# Editing a minibinder against a CENP-V/GFA domain-containing protein

The target is a CENP-V/GFA domain-containing protein from Oceanospirillales.

Target sequence: MTLTCTCHCGNVEITLPQLPETAVSCNCSICRRLGTWWTKYEKADVSIVFNQQPSVGYIWGDRCIEFQHCPICACVTHYTGTSNYPSTQVAINVRLLSLSEQQNIHIRHFDGADSWTFLDE

Starting binder sequence: QRRLSALERMLRRALREYEERDEEGDDEFFLGLAIEVVARFAFPPSGDMRKLRRAFRREVRRGGSAVAVAKSLLRRTLSDDPALLDVVDEVLQ

This is the structural model for those sequences.
Amino acid sequence: MTLTCTCHCGNVEITLPQLPETAVSCNCSICRRLGTWWTKYEKADVSIVFNQQPSVGYIWGDRCIEFQHCPICACVTHYTGTSNYPSTQVAINVRLLSLSEQQNIHIRHFDGADSWTFLDE
Amino acid sequence: QRRLSALERMLRRALREYEERDEEGDDEFFLGLAIEVVARFAFPPSGDMRKLRRAFRREVRRGGSAVAVAKSLLRRTLSDDPALLDVVDEVLQ
């Protein structure tokens, strides 16, 4: 069953193929500031529509991924690969889902700040 | 499916290159391989591999071989994709 979620203002509209079962909370420098929960999907299975303006990207570090945000309401919505590290996947910030949809998501904690491992598994 | 074949081809090419070289520096070779696999296939929410490099070097200093440490880090970062893990296990014996 497909799901749709949006950034706060509705500009970035994302359709997922199914409710995510798990998401990753990373404590690295950028992710702890963003406050996001990430679930990866194949790009072919996801629709991302910009109703007013395209998302704006931010790349840092070794420039492996690009974080995208809505320029209107500032919500961070997804990340993609870069030209140097292309990926068939996109990661969605599943904090954009409704509270009831988030309720059953199992959060895995990744220690990107130090050990580069999952802490609870 | 295409990701599985791509990973297998990359790993087998890397191992052929490793076997043909006369250079020392197993650490740098397998660290580079781990970074490439993580960046292209694990797709983690961090854009900075400095922490991965630090973790690798720390574990090698504690006595792990470079290939064993690289394999261990790949297994931990590919956690949600058992098919990719199977490819890593098969090729990096």

Every structure and outcome here comes from computer prediction, and nothing is measured in a lab.

## F to W at position 43, L to K at position 52, A to F at position 55

Q: What happens when the binder's loop gets a larger ring and helix 3 gains charge and bulk?

A: The variant ranks far lower, with no reliable pose. Originally, F43 nestles among target K40, I65, Y79 and V90, while L52 lies against target W116. Crowding or lost hydrophobic packing could be responsible, but the edits cannot be separated.

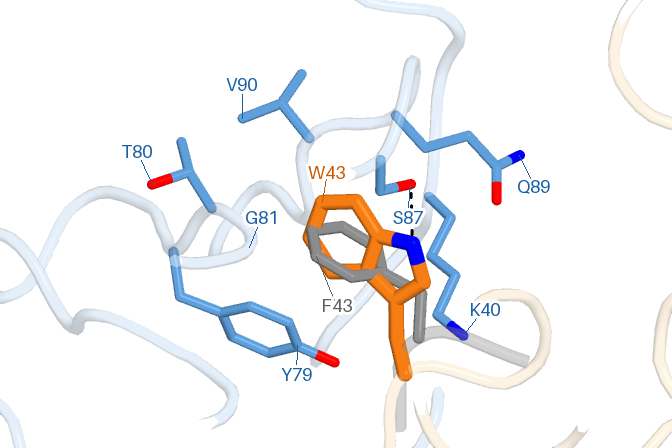
F to W at position 43 near target K40, Y79 and V90, with the old side chain gray, the new one orange and target residues blue. Here and below, any dashes link polar atoms that lie close in one sampled model; the text goes by what most predictions agree on, which may be fewer bonds.

## D to S at position 48

Q: How does removing a negative charge from the binder's loop fare?

A: It is predicted to be harmless, with no gain. Serine keeps the contact with target W60 and removes a like charge near target D62, but binder S46 loses target C28. The starting sequence remains the working design.

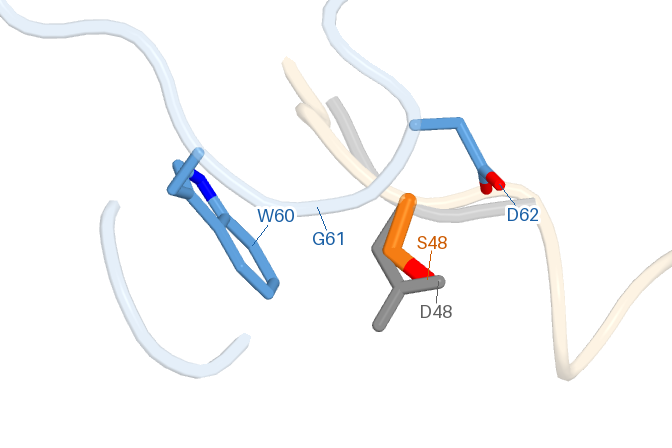
D to S at position 48, beside target W60, G61 and D62.

## A to E at position 39, F to Y at position 43, R to Q at position 76

Q: What comes of these polar replacements in helix 2, the loop and helix 4?

A: The modelled interface deteriorates sharply, and no convincing pose emerges. A39 originally rests on target Y85 and R76 on target T117. The new charge at 39 or hydroxyl at 43 may fit poorly, though no edit is isolated.

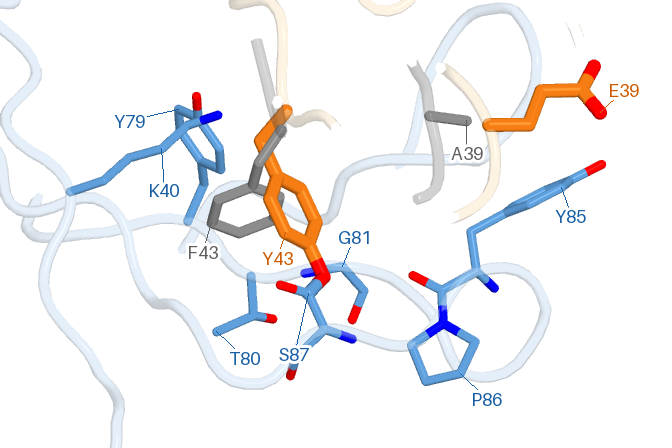
F to Y at position 43 and A to E at position 39, near target K40, Y79 and Y85.

## A to V at position 55

Q: What does a slightly larger hydrophobic residue do in helix 3?

A: The variant ranks higher and becomes the working design. Alanine only grazes target D114, S115 and W116, whereas valine settles against S115. Its extra methyl groups probably fill a small gap.

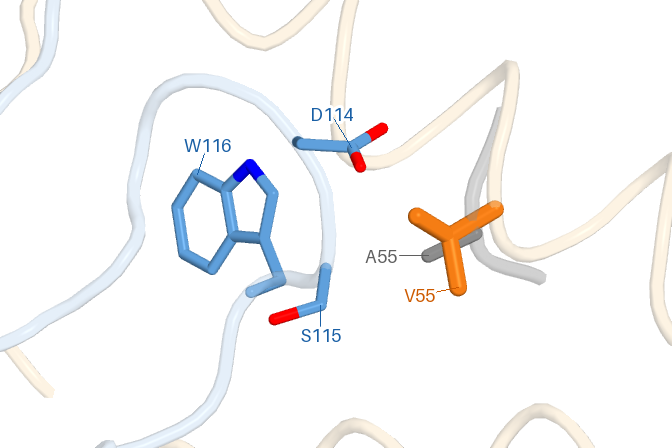
A to V at position 55, beside target D114, S115 and W116.

## D to P at position 26

Q: Does proline in helix 2 make a difference?

A: The ranking holds steady, and the edit is not kept. Neither residue makes lasting contact with the target, which may explain the tolerance.

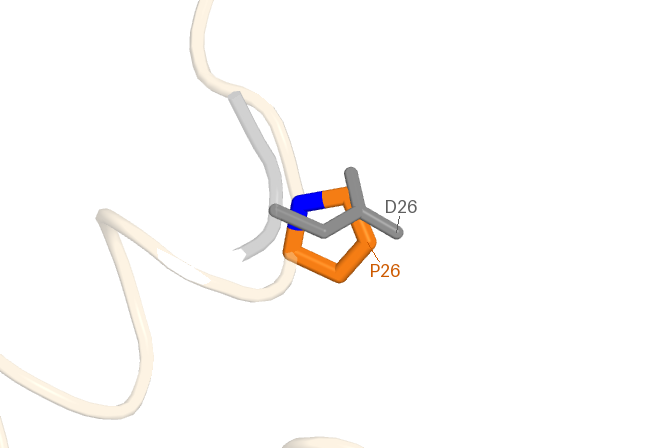
D to P at position 26, with no target residue close enough to draw.

## R to Y at position 53

Q: How does trading a positive charge for a ring in helix 3 turn out?

A: It is predicted to be harmful. Arginine forms a salt bridge with target D62, while tyrosine finds no stable partner, and binder V55 loses target S115. A new backbone hydrogen bond from binder R50 to D62 apparently cannot compensate.

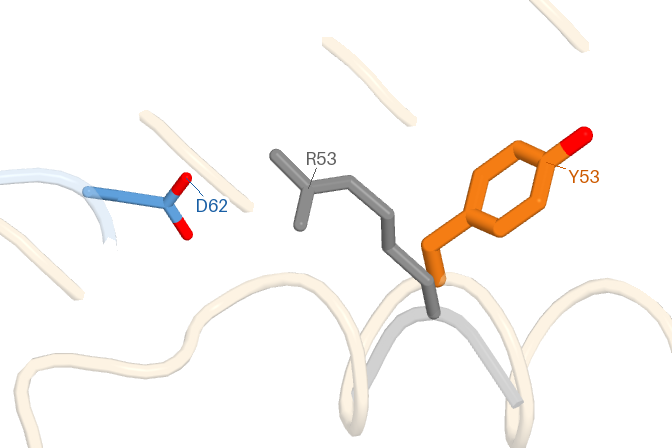
R to Y at position 53, near target D62.

## M to F at position 49

Q: What follows when a flexible loop side chain becomes aromatic?

A: The modelled interface improves, and F49 joins the working design. Like methionine, it touches target D62 and C64 and hydrogen-bonds to D62 through its backbone, but it exchanges target W116 for Y85. A rigid, flat ring may fit this surface better.

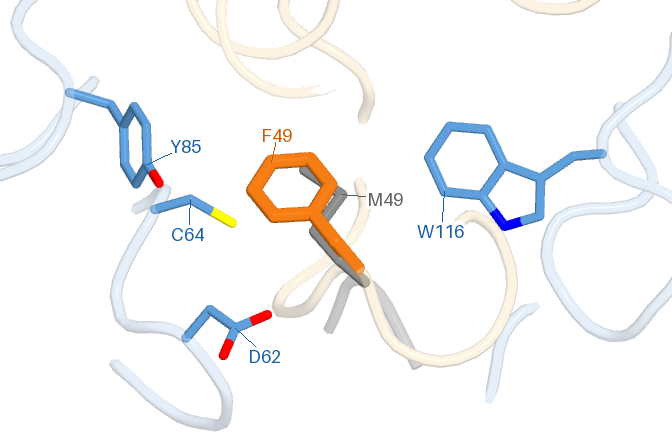
M to F at position 49, among target D62, C64, Y85 and W116.

## F to Y at position 43, S to Q at position 79

Q: How do an added hydroxyl and a longer polar side chain fare in the binder's loops?

A: The pair ranks lower. Y43 adds hydrogen bonds to the backbone of target G81 and Q89 but loses target V90. Q79 keeps serine's bond to target R108 and reaches F118, while binder F49 loses target Y85. Extra hydrogen bonds need not offset lost packing, though either edit could be the cause.

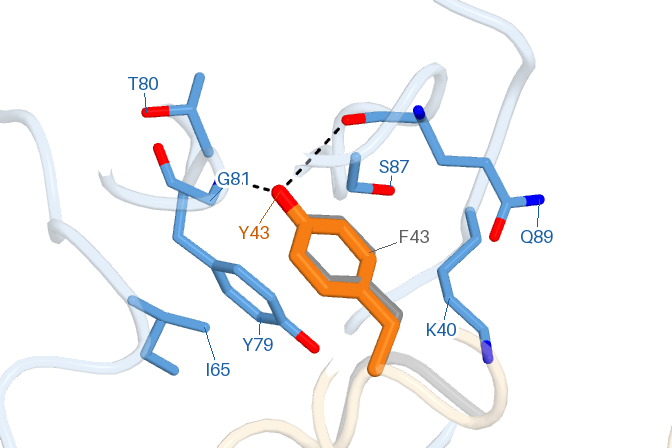
F to Y at position 43, among target Y79, G81, S87 and Q89.

## Y to A at position 18

Q: What is the effect of removing a ring from helix 1?

A: The edit is predicted to be neutral and is left behind. Neither tyrosine nor alanine engages the target steadily, so the interface probably has little at stake here.

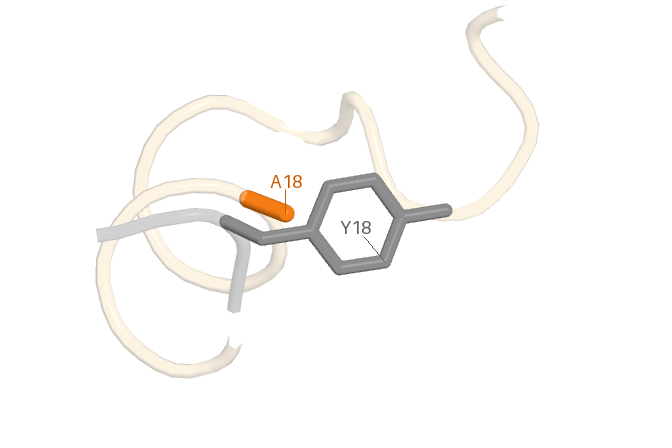
Y to A at position 18, with no target residue within drawing range.

## P to V at position 45

Q: What happens when valine replaces this loop proline?

A: The design ranks much lower. Proline fits against target C26, C31, W38 and Y79, whereas valine merely brushes target I65 and Y79. Binder P44 also loses target W116. Proline's ring likely both fills the hollow and shapes the loop.

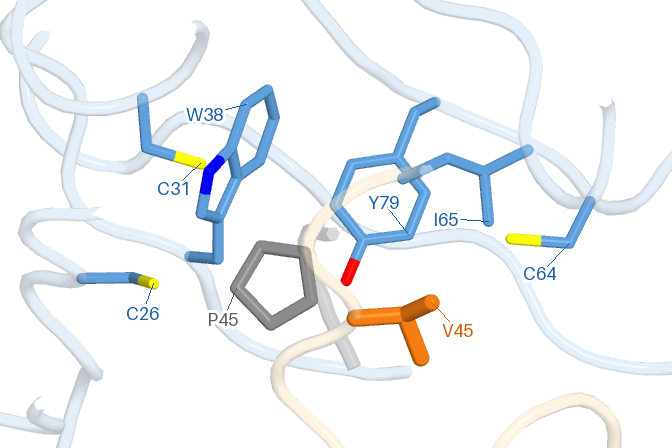
P to V at position 45, near target C26, C31, W38 and Y79.

## D to A at position 48

Q: How does alanine fare at this loop position?

A: The modelled interface deteriorates. Aspartate now touches target W60, G61 and D62, and alanine retains only W60. Binder R3 also loses its salt bridge to target E42. Since serine was tolerated, polarity may matter more than charge, although that comparison used an earlier working design.

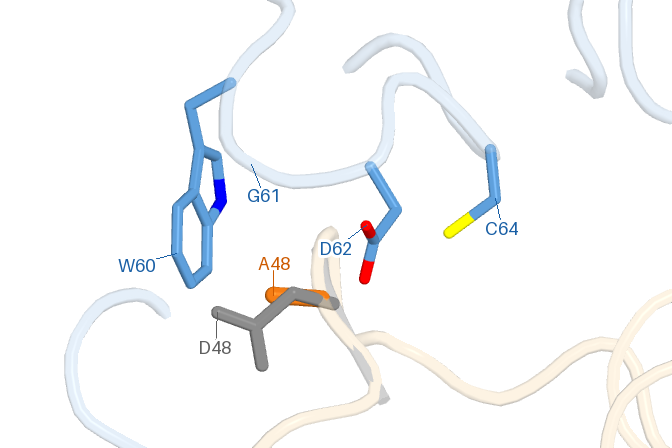
D to A at position 48, beside target W60, G61 and D62.

## L to P at position 4, K to A at position 51, T to S at position 77

Q: What do a proline in helix 1 and smaller residues in helices 3 and 4 do together?

A: They are predicted to be helpful, and all are carried forward. Position 4 has no steady target contact either way. A51 touches target D114 where lysine touched A113, and S77 hydrogen-bonds to target W116 where threonine rested on it. Binder R54 gains a bond to the target's A113 backbone, and F49 trades target Y85 for W116. Smaller side chains may ease the fit, but the credit belongs to the set.

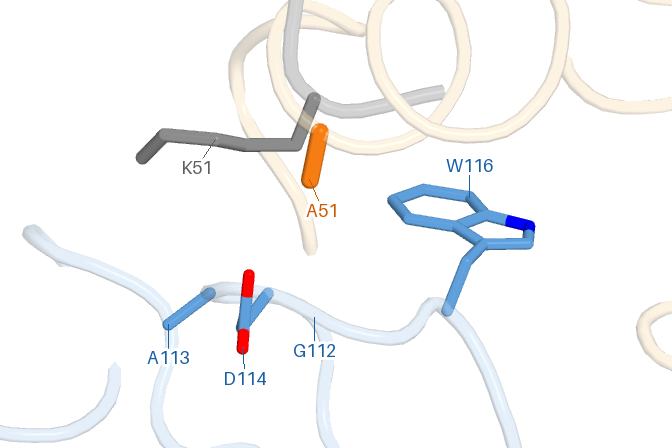
K to A at position 51, near target A113, D114 and W116.

## I to M at position 35, A to L at position 39, R to M at position 76

Q: What comes of these hydrophobic replacements in helices 2 and 4?

A: The variant ranks lower. M35 loses isoleucine's faint touch on target Y85, while L39 keeps Y85 and adds target C64. M76 lies against target T117 and F118 but gives up arginine's hydrogen bond to the S115 backbone. That loss may count, though the edits are entangled.

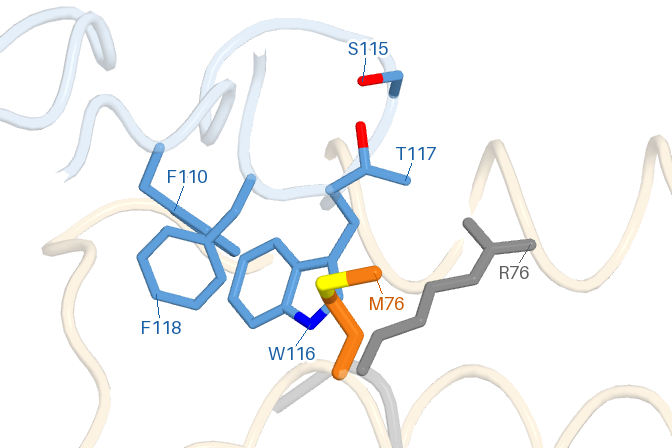
R to M at position 76, near target S115, T117 and F118.

## I to L at position 35, F to V at position 43

Q: How does the binder respond to an isomer swap in helix 2 and a smaller loop residue?

A: The pair is predicted to be very harmful. L35 has no steady target contact. V43 touches target V24 and K40 but leaves I65, T80 and V90, and binder P44 loses its backbone bond to target Y79. An underfilled pocket is the likelier explanation, as I35 contributed little contact.

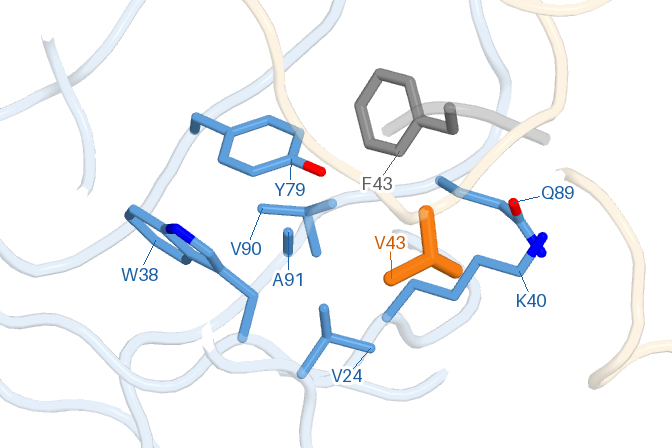
F to V at position 43, among target V24, K40, Y79 and V90.

## F to H at position 41, F to M at position 43

Q: What happens when phenylalanines in helix 2 and the loop are both replaced?

A: The modelled interface deteriorates greatly. H41 skims target K40 and Q89 just as phenylalanine does. M43 keeps part of the pocket but loses target I65, G81 and S87. This suggests that ring shape matters at 43, without clearing histidine.

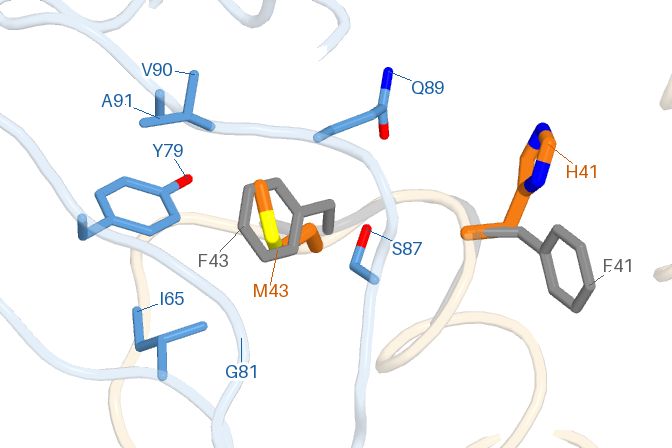
F to M at position 43 and F to H at position 41, near target I65, Y79, Q89 and V90.

## D to P at position 26, P to L at position 44

Q: How does adding proline to helix 2 while removing one from the loop work out?

A: The variant ranks higher and becomes the working design. L44 gives up proline's backbone bond to target Y79 but extends its packing from target W116 to F110 and F118. Leucine against this aromatic patch probably explains the gain, since P26 makes no steady contact and was neutral alone in an earlier design.

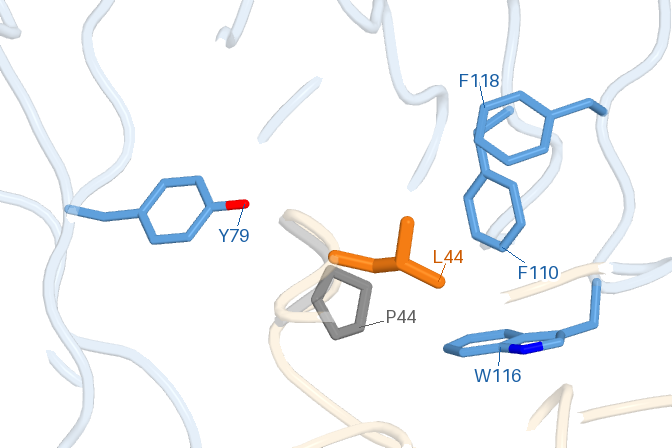
P to L at position 44, among target Y79, F110, W116 and F118.

## L to W at position 73

Q: What does a large aromatic side chain do in helix 4?

A: It is predicted to be strongly harmful. Leucine rests on target W116, whereas tryptophan holds no steady target contact, and binder R3 loses target E42 and Q89. The bulk may disturb how the helices sit.

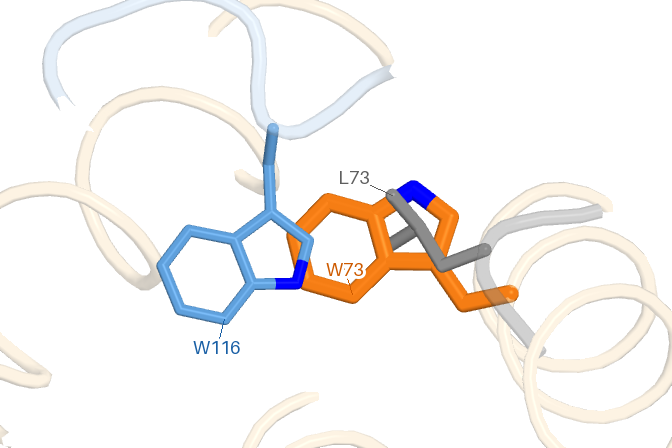
L to W at position 73, near target W116.

## R to M at position 3, F to Y at position 43, F to L at position 49

Q: What results from removing a helix 1 charge and altering both loop phenylalanines?

A: The design ranks far lower and yields no dependable pose. Methionine cannot reproduce R3's salt bridge to target E42, Y43 brings a hydroxyl into the pocket, and leucine lacks the ring F49 lays against target Y85 and W116. Any of these could contribute.

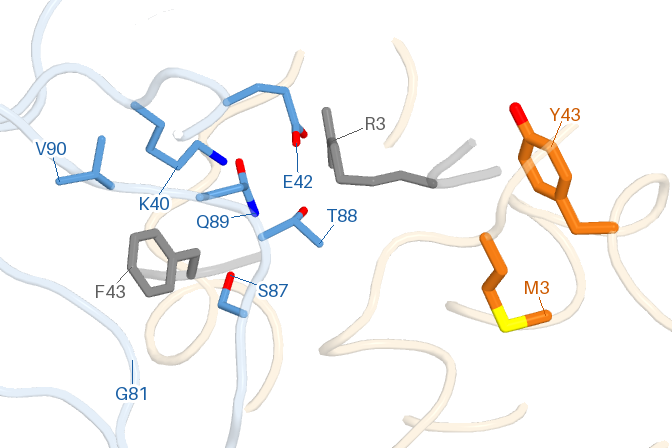
F to Y at position 43 and R to M at position 3, laid onto the earlier design's pose near target K40, E42 and Q89.

## F to R at position 49

Q: How does a positive charge fare at this loop position?

A: The modelled interface deteriorates. Arginine keeps target W116 and the backbone bond to target D62, but forms no salt bridge and loses target C64 and Y85. With phenylalanine also outranking methionine, this site seems to prefer a hydrophobic ring.

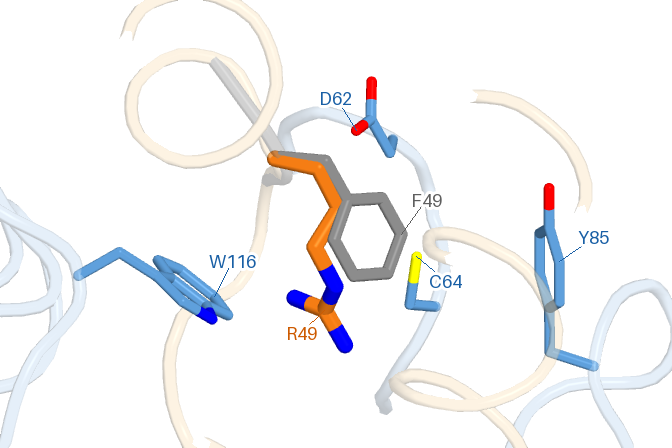
F to R at position 49, among target D62, C64, Y85 and W116.

## What this target wants from a binder

The best design is the variant that introduces P26 and L44, and it also carries P4, F49, A51, V55 and S77. It ranks far higher than the start, with a confidently predicted interface.

Final binder sequence: QRRPSALERMLRRALREYEERDEEGPDEFFLGLAIEVVARFAFLPSGDFRALRRVFRREVRRGGSAVAVAKSLLRRSLSDDPALLDVVDEVLQ

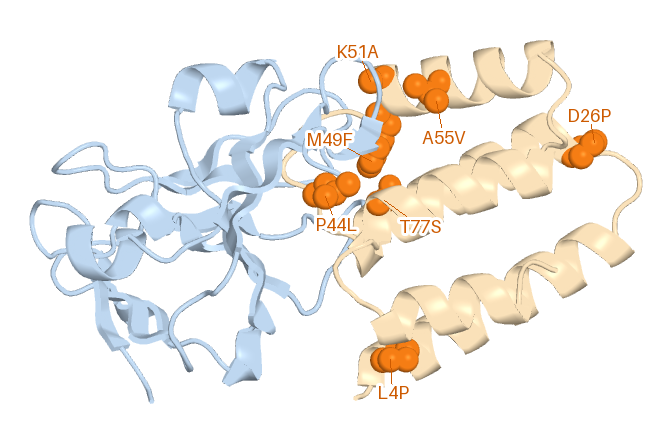
The final complex, with the target pale blue, the binder pale orange and side chains that differ from the start as orange spheres.

The predictions favor a binder whose loop from 43 to 49 carries the interface with well-fitted hydrophobic side chains. They prefer phenylalanine at 43 in the pocket around target Y79 and V90, and proline at 45 against target W38. Leucine at 44 appears to suit target F110, W116 and F118, and phenylalanine at 49 suits target C64, Y85 and W116.

Around that loop, they favor valine at 55 by target S115, leucine at 73 against target W116, arginine at 53 for target D62, and a small polar or acidic residue at 48. Small residues at 51 and 77 are supported only as part of a combined edit. Binder positions 18 and 26 appear tolerant.

The predictions argue against valine at 45, alanine at 48, arginine at 49, tyrosine at 53 and tryptophan at 73. Replacing F43 also looks risky: every variant that does so ranks lower, although each carries other edits too.